# Nanobody substitutions against a bacterial YdhG-like domain-containing protein

Target, a YdhG-like domain-containing protein: MEIEEFIESFDGNQREVIQIIHNLMIEIPGIDPKIRFKVPFYYRKTWVCYMNPIKGNAVELCFVRAKELDYSKKYLTFGKRVQVGGIMMTKPDKIDLPLIGLIVEEALALDESTPYTFKKKR

Starting nanobody, numbered sequentially: QVQLVESGGGLVQPGGRLRLSCAASGFTSGIQFYQWYRQSPGTERELVAAITVDGGKTDYGDSVKGRFTISRDNAKTTVYLEMNSLKPEDTATYYCSAVQGSRNYWGRGTQVTVSS

Structure prediction before any mutation:
Amino acid sequence: MEIEEFIESFDGNQREVIQIIHNLMIEIPGIDPKIRFKVPFYYRKTWVCYMNPIKGNAVELCFVRAKELDYSKKYLTFGKRVQVGGIMMTKPDKIDLPLIGLIVEEALALDESTPYTFKKKR
Amino acid sequence: QVQLVESGGGLVQPGGRLRLSCAASGFTSGIQFYQWYRQSPGTERELVAAITVDGGKTDYGDSVKGRFTISRDNAKTTVYLEMNSLKPEDTATYYCSAVQGSRNYWGRGTQVTVSS
């Protein structure tokens, strides 16, 4: 159940945004969506990104290794977070899908080339 | 390798409180989240609580929601489980777990016994 029931628990703009991003993610070969910490996480080799609904009408798409996204991290907001950065979405017809696609593509390349392990790394 | 050592278990009366600690050492860089599990004899391990290293998210098992609190210190080497309003059914061995990519590391556990 979990992902579809999660989507159905929202209305309006949030529901549409979550649905659009979910549909984008599940078209990627090997992507495994799971509910963790009560929100949708997307996993391939490791944990890649998650959607975080924001009270009031927004959804943040959060990238768990955003600090390591050399090209995309400038488009992401970290706030008090060190490794996780996100991009805020409010209206479904205003989502910058080409930008989202570029960020996701870099995150997947990072996931494939440098698995998140205890290996020596800066 | 990540090594996890739990402490703080013991015998406590119903309604009491305990604070469990999990000290993480070794190559802890890249740990994504920590978890507390518990297990009574003859049962499977049950998720008690989880906390992300970054992003500020926690999760709790239904049976402990509102009574237990998971937290981390600012040095990021110790994870805590604050247990309040303890009940006999909370009696179990409590295990700390760390998830680092596809790897899951476990401590040896600490015993909590709630009995009058």
């Amino acid at each position: 159940m979990e992902i579809e029931e999660f989507i159905e628990s929202f209305d309006g703009n949030q529901r549409e945004v979550i649905q659009i991003i979910h549909n984008l993610m599940i078209e990627i070969p090997g992507i495994d969506p799971k509910i963790r910490f009560k929100v949708p996480f997307y996993y391939r080799k490791t944990w890649v990104c998650y959607m975080n609904p924001i009270k009031g009408n927004a959804v943040e798409l959060c990238f768990v290794r955003a600090k390591e996204l050399d090209y995309s991290k400038k488009y992401l907001t970290f706030g008090k977070r060190v490794q996780v950065g996100g991009i805020m979405m409010t209206k479904p017809d205003k989502i910058d899908l080409p930008l989202i696609g570029l960020i996701v593509e870099e995150a997947l390349a990072l996931d494939e080339s440098t698995p998140y392990t205890f290996k020596k790394k800066r | 390798q990540v090594q996890l050592v739990e402490s703080g278990g013991g015998l406590v009366q119903p309604g009491g409180r305990l604070r469990l600690s999990c000290a993480a050492s070794g190559f802890t860089s890249g740990i994504q989240f920590y978890q507390w599990y518990r297990q009574s004899p003859g049962t499977e391990r049950e998720l008690v609580a989880a906390i992300t290293v970054d992003g500020g998210k926690t999760d709790y098992g239904d049976s402990v929601k509102g009574r237990f609190t998971i937290s981390r210190d600012n040095a990021k080497t110790t994870v805590y489980l604050e247990m309040n309003s303890l009940k006999p059914e909370d009696t179990a061995t409590y295990y700390c777990s760390a998830v680092q990519g596809s790897r899951n590391y476990w401590g040896r556990g600490t015993q909590v016994t709630v009995s009058s």

All structures and binding effects here are computed estimates that would need confirmation by experiment.

## F27L

Following F27L, the binder was predicted to bind about as tightly as the parent sequence, meaning the best design so far. In CDR1, F27 had rested against target F118, whereas the smaller leucine found no steady partner. Binder D59 also lost its salt bridge to target K38, while binder K65 no longer sat near that like charge. The F118 contact seemed dispensable, and the parent was kept.

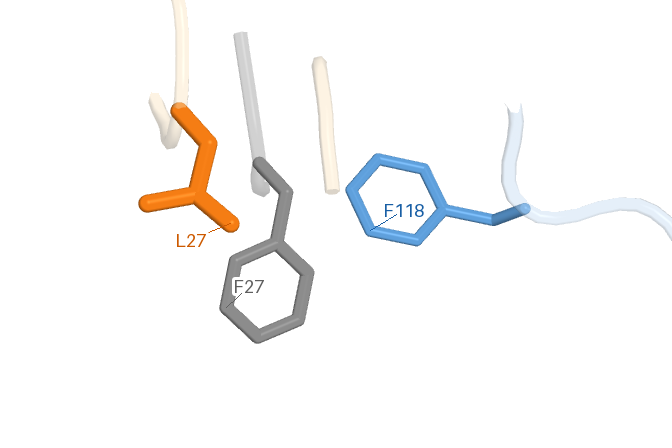
F27L near target F118, with the old side chain gray, the new one orange and target residues blue. In every panel, a dashed line is a polar contact in that particular model; the discussion ignores those that don't recur across predictions.

## Q32L

Q32L was expected to improve binding greatly. This CDR1 glutamine had lain against target W47 and Y116; leucine kept W47 and exchanged Y116 for V64. A tryptophan and a valine offer a largely nonpolar surface, which leucine can probably cover without the cost of stripping water from an amide. This candidate became the parent sequence.

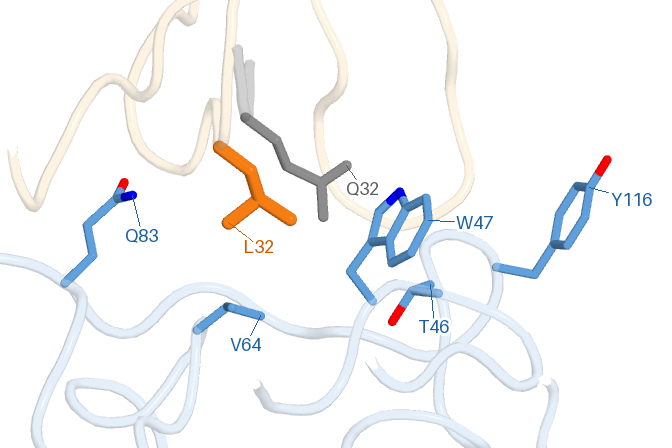
Q32L among target T46, W47, V64, Q83 and Y116.

## G55V

Following G55V, predicted binding was sharply reduced. The CDR2 glycine had grazed target R81, but valine made no lasting contact. Binder K57 lost target V39, and binder D59 gained a hydrogen bond to the target F37 backbone. These shifts suggested a repositioned loop without clearly explaining so large a loss. The substitution was set aside.

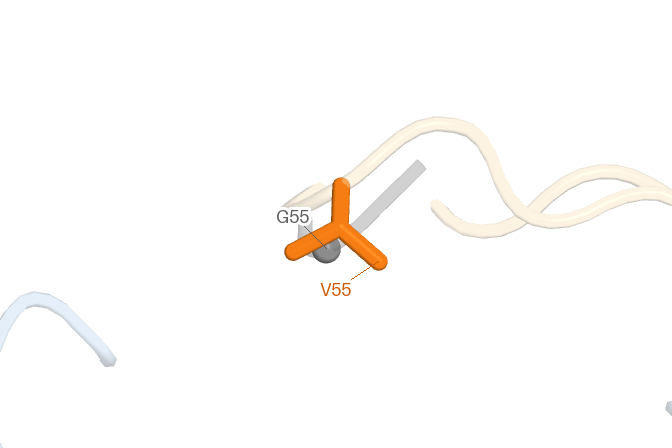
G55V, with the old binder laid onto the new pose and no target residue close enough to draw.

## F33L

The computed effect of F33L on binding was strongly unfavorable. In CDR1, the phenylalanine ring had spanned target R36, F37 and W47, while leucine reached only F37. The contact between binder K57 and target V39 disappeared, as did the salt bridge from binder D59 to target K38. In this parent, the broad ring may have helped seat the neighboring CDR2. F33 was retained.

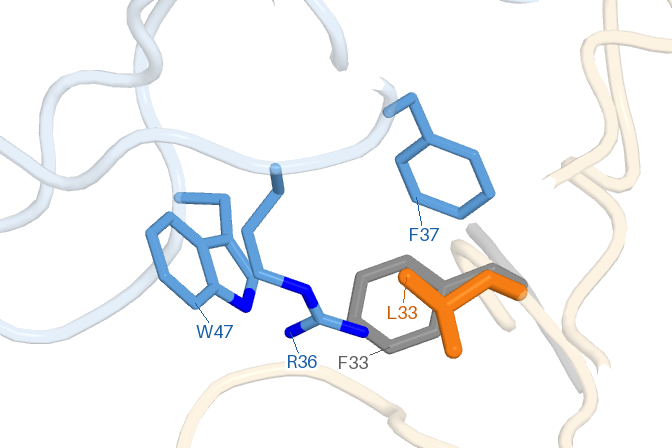
F33L beside target R36, F37 and W47.

## G30F, T52F and G55V

In the variant combining G30F, T52F and G55V, modelled recognition of the target was better. In CDR1, position 30 traded a backbone hydrogen bond with target Q83 for packing against V82. In CDR2, T52 had touched only target F37, whereas F52 also reached F41, Y50 and V84, an aromatic and aliphatic cluster well suited to a large nonpolar ring. V55 now leaned on target R81.

Elsewhere, binder F33 gained target F41 and binder D59 hydrogen-bonded to the F37 backbone, while binder K57 lost target V39 and its hydrogen bond to N52. No single substitution could be credited, but G55V, so costly alone, was evidently accommodated in this company. All three entered the parent sequence.

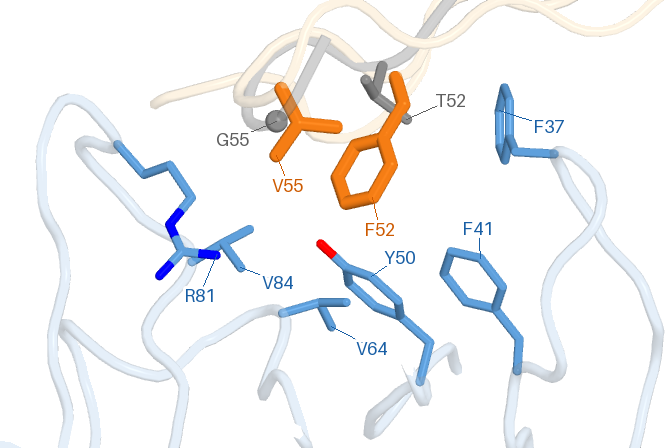
T52F and G55V with target F37, F41, Y50, V64, R81 and V84.

## V99I

Following V99I, the binder was predicted to hold the target about as tightly as its parent did. Both valine and isoleucine at this CDR3 position only brushed target W47. The extra carbon apparently bought no useful packing, and V99 stayed.

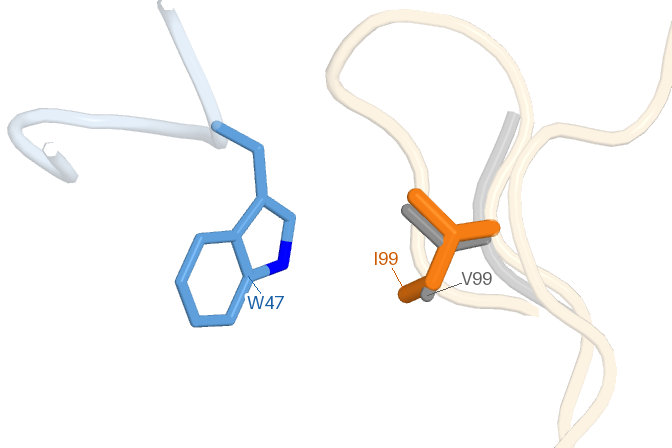
V99I near target W47.

## D59I

D59I was expected to weaken binding. The CDR2 aspartate had both packed against target F37 and hydrogen-bonded to its backbone. Isoleucine preserved the packing alone, and binder V55 lost target R81. A carboxylate probably suited this spot, beside a backbone group and the positive target K38, better than a hydrocarbon did. The parent kept D59.

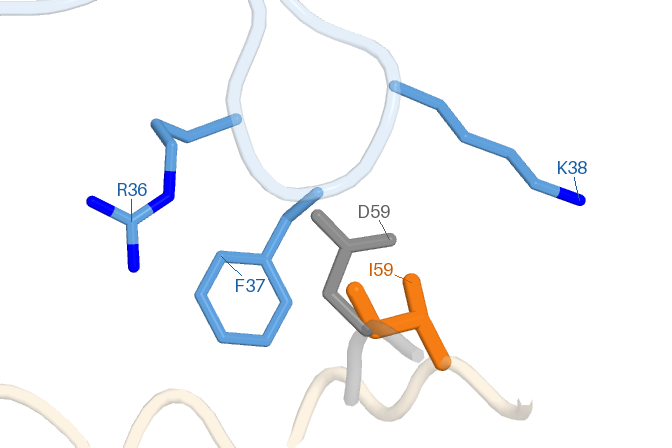
D59I beside target R36, F37 and K38.

## I51V

Following I51V, computed binding was essentially unaltered. Either side chain at this CDR2 position made only glancing contact with target F37, so removing a carbon changed little. Binder K57 also slipped off F37 at no evident cost. The substitution was not adopted.

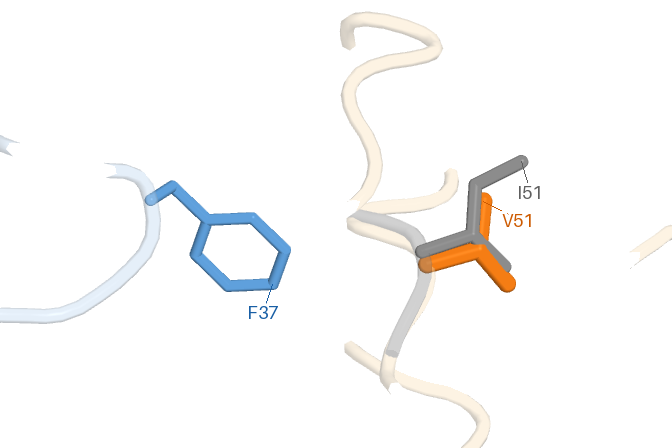
I51V near target F37.

## D54I

The predicted effect of D54I on binding was severely unfavorable. In CDR2, D54 had nestled against the target loop from R81 to V84, hydrogen-bonding to the backbone of V82, Q83 and V84. The variant could not be placed reliably on the target, so its contacts were unknown. A carboxylate can accept hydrogen bonds from successive backbone NH groups and isoleucine cannot, which suggested that an anchor had been removed. D54 stayed.

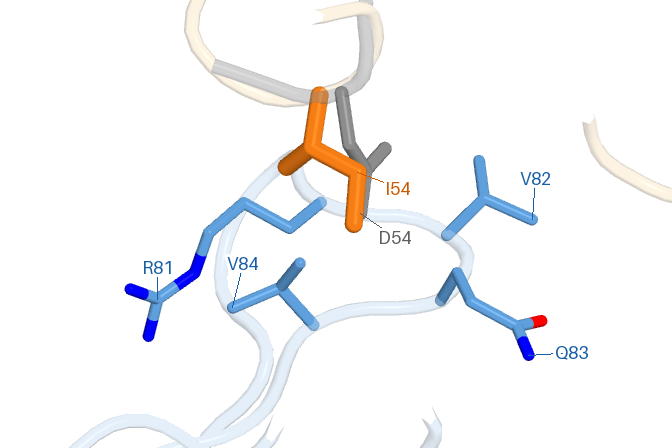
D54I with target R81, V82, Q83 and V84, the variant laid onto the earlier design's pose.

## F33V

In the F33V variant, modelled recognition remained about the same. The CDR1 ring had been touching target F37, F41 and W47, and valine kept only W47. This contrasted with F33L, but both the replacement and the parent differed. Binder F52 now also covered target F37 and F41, perhaps making the ring at 33 less necessary. The parent sequence was unchanged.

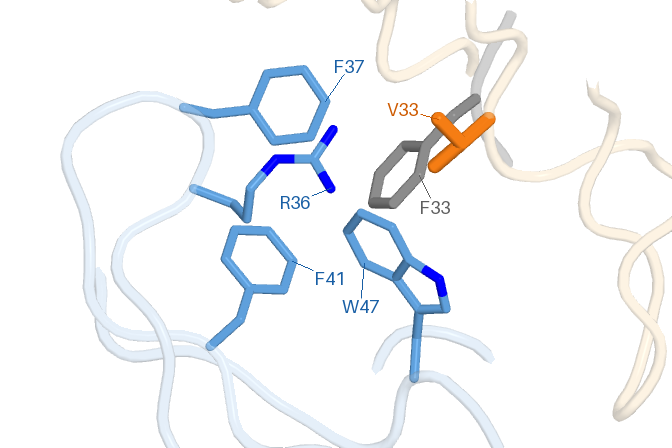
F33V with target R36, F37, F41 and W47.

## L32R

Following L32R, the binder was predicted to bind far less tightly. The CDR1 leucine had sat against target W47 and V64, and the arginine variant gave no trustworthy complex. A long, charged side chain was presumably a poor fit for this nonpolar patch, consistent with the earlier advantage of leucine over glutamine. L32 was kept.

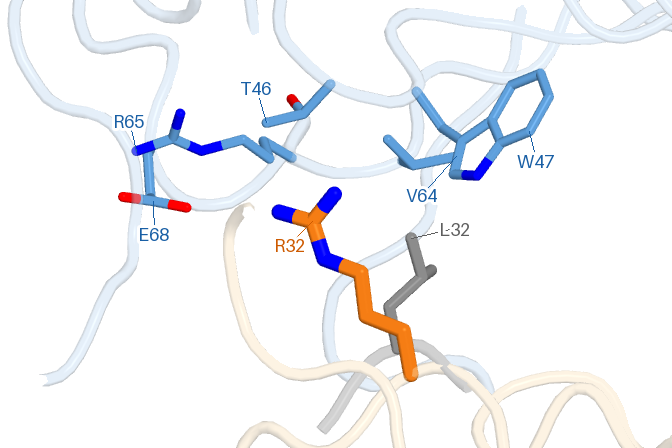
L32R among target T46, W47, V64, R65 and E68.

## L32I, I51V and D54N

Together, L32I, I51V and D54N were expected to weaken binding greatly. No dependable pose emerged to show what became of the CDR1 contacts with target W47 and V64 or the CDR2 bonds to the V82–V84 backbone. I51V alone had been neutral, which pointed toward the other substitutions without separating them. Isoleucine branches closer to the backbone than leucine, and asparagine replaces a charged acceptor oxygen with a donor group; either could have spoiled the fit. None was carried forward.

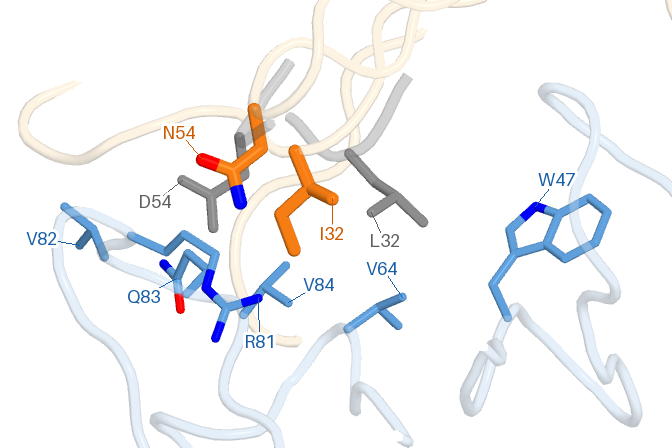
D54N and L32I with target W47, V64, R81, V82, Q83 and V84.

## F52Y

Following F52Y, predicted binding was greatly reduced. Tyrosine at this CDR2 position met the same target residues as phenylalanine, namely F37, F41, Y50 and V84, and binder F30 even gained target Y116. The contacts therefore did not explain the loss. One possibility was that the added hydroxyl was crowded, or buried without a hydrogen-bonding partner. F52 remained.

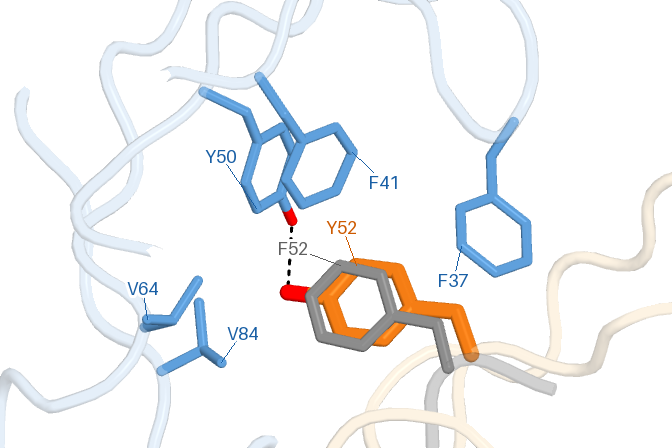
F52Y among target F37, F41, Y50, V64 and V84.

## Y34M

The computed effect of Y34M on binding was favorable. Neither tyrosine nor methionine at this CDR1 position touched the target steadily. However, binder V55 gained target V84 and binder K57 recovered its hydrogen bond to target N52, while binder D59 lost its bond to the F37 backbone. Residue 34 typically points into a nanobody's core, so methionine may have acted indirectly by adjusting how the loops sat. This candidate became the parent sequence.

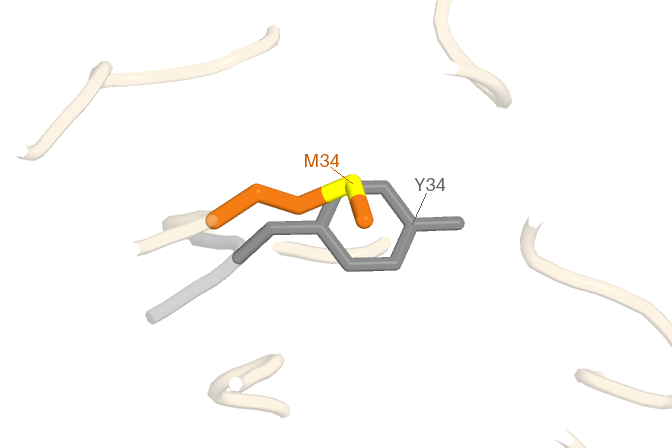
Y34M, with no target residue close enough to draw.

## F30A, F52W and D54T

In the variant carrying F30A, F52W and D54T, modelled recognition was much poorer, and its position on the target was uncertain. In the parent, CDR1 residue F30 had covered target V82, Q83 and Y116, while in CDR2, F52 occupied the aromatic cluster and D54 held the loop backbone. Alanine removed a ring, tryptophan enlarged another, and threonine removed the carboxylate. Any of these might have contributed, and all were discarded.

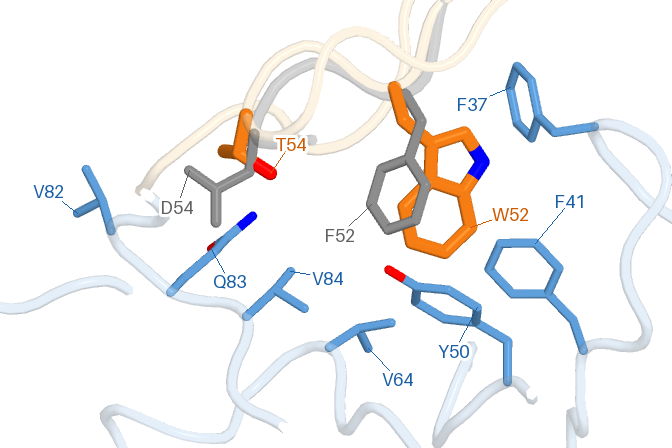
F52W and D54T with target F37, F41, Y50, V64, V82, Q83 and V84, the variant laid onto the earlier design's pose.

## F52I

Following F52I, the binder was predicted to bind about as tightly as the parent sequence. Isoleucine kept target F37 and F41 but gave up Y50 and V84. Binder K57 gained target V39 and lost its bond to N52, and framework K65 approached the like-charged target K38. Set beside F52Y, this suggested that nonpolar character mattered more than an aromatic ring at this CDR2 site. The parent kept F52.

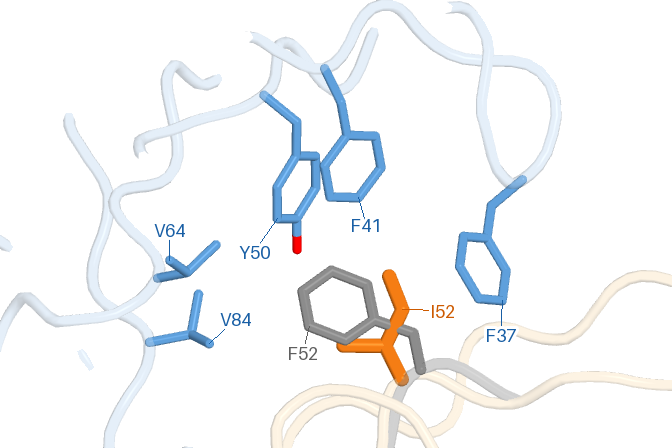
F52I among target F37, F41, Y50, V64 and V84.

## D54G, V55G and S102G

The combination of D54G, V55G and S102G was expected to weaken binding severely, and it yielded no credible bound arrangement. The CDR2 glycines removed the side chains that had held the target R81–V84 loop and may also have made CDR2 more flexible. In CDR3, S102 had only skimmed target Y43, K45 and T46. Loss of D54 was a plausible cause, though it was not isolated here. The parent was kept.

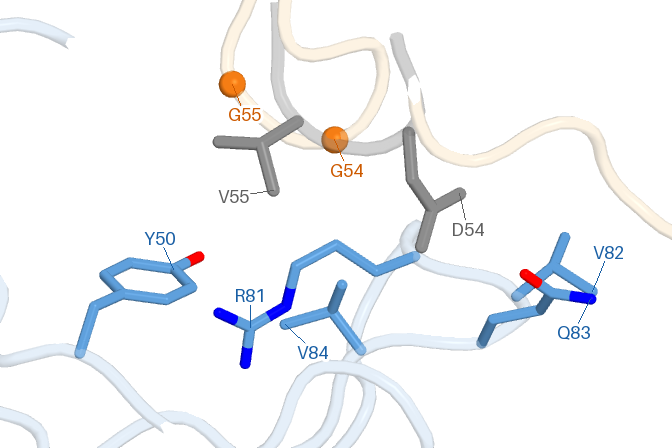
D54G and V55G with target Y50, R81, V82, Q83 and V84.

## The resulting design

The best design overall was the Y34M candidate, which carried G30F, Q32L, Y34M, T52F and G55V. It was predicted to bind far better than the starting nanobody, with a confidently modelled interface.

Final sequence: QVQLVESGGGLVQPGGRLRLSCAASGFTSFILFMQWYRQSPGTERELVAAIFVDVGKTDYGDSVKGRFTISRDNAKTTVYLEMNSLKPEDTATYYCSAVQGSRNYWGRGTQVTVSS

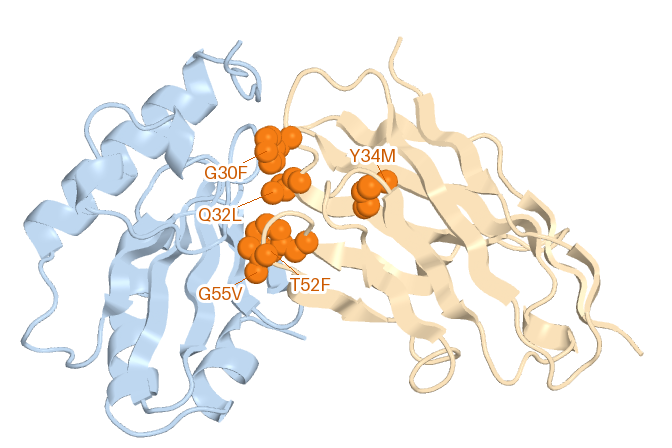
The whole final complex, with the target pale blue, the binder pale orange and side chains that differ from the start as orange spheres.

## What the predictions favored

The predictions favored an interface carried mainly by CDR1 and CDR2, pairing nonpolar packing with a polar anchor. That anchor was binder D54, bonded to the backbone of target V82, Q83 and V84. Every candidate that replaced it fared far worse, although only D54I tested the position alone. Binder D59 was also preferred to isoleucine, and in the final model it lay against target F37 and formed a salt bridge with K38.

Target W47 and V64 favored leucine at binder position 32 over polar glutamine or charged arginine. The target cluster around F37 and F41 accepted phenylalanine or isoleucine at binder position 52, but not tyrosine. Binder F33 added packing there, and shrinking it was tolerated only as valine, in a parent that already had F52. Binder F30 and V55 lay against the target R81–V84 loop, but their benefit was seen only in combination with F52. Methionine was favored at binder position 34 without direct contact, while conservative changes at 27, 51 and 99 made little difference.

The changes to avoid, on these predictions, were removing the carboxylate at 54 or 59, placing charge at 32, adding a hydroxyl to the ring at 52, and introducing F33L or G55V alone into the earlier parent.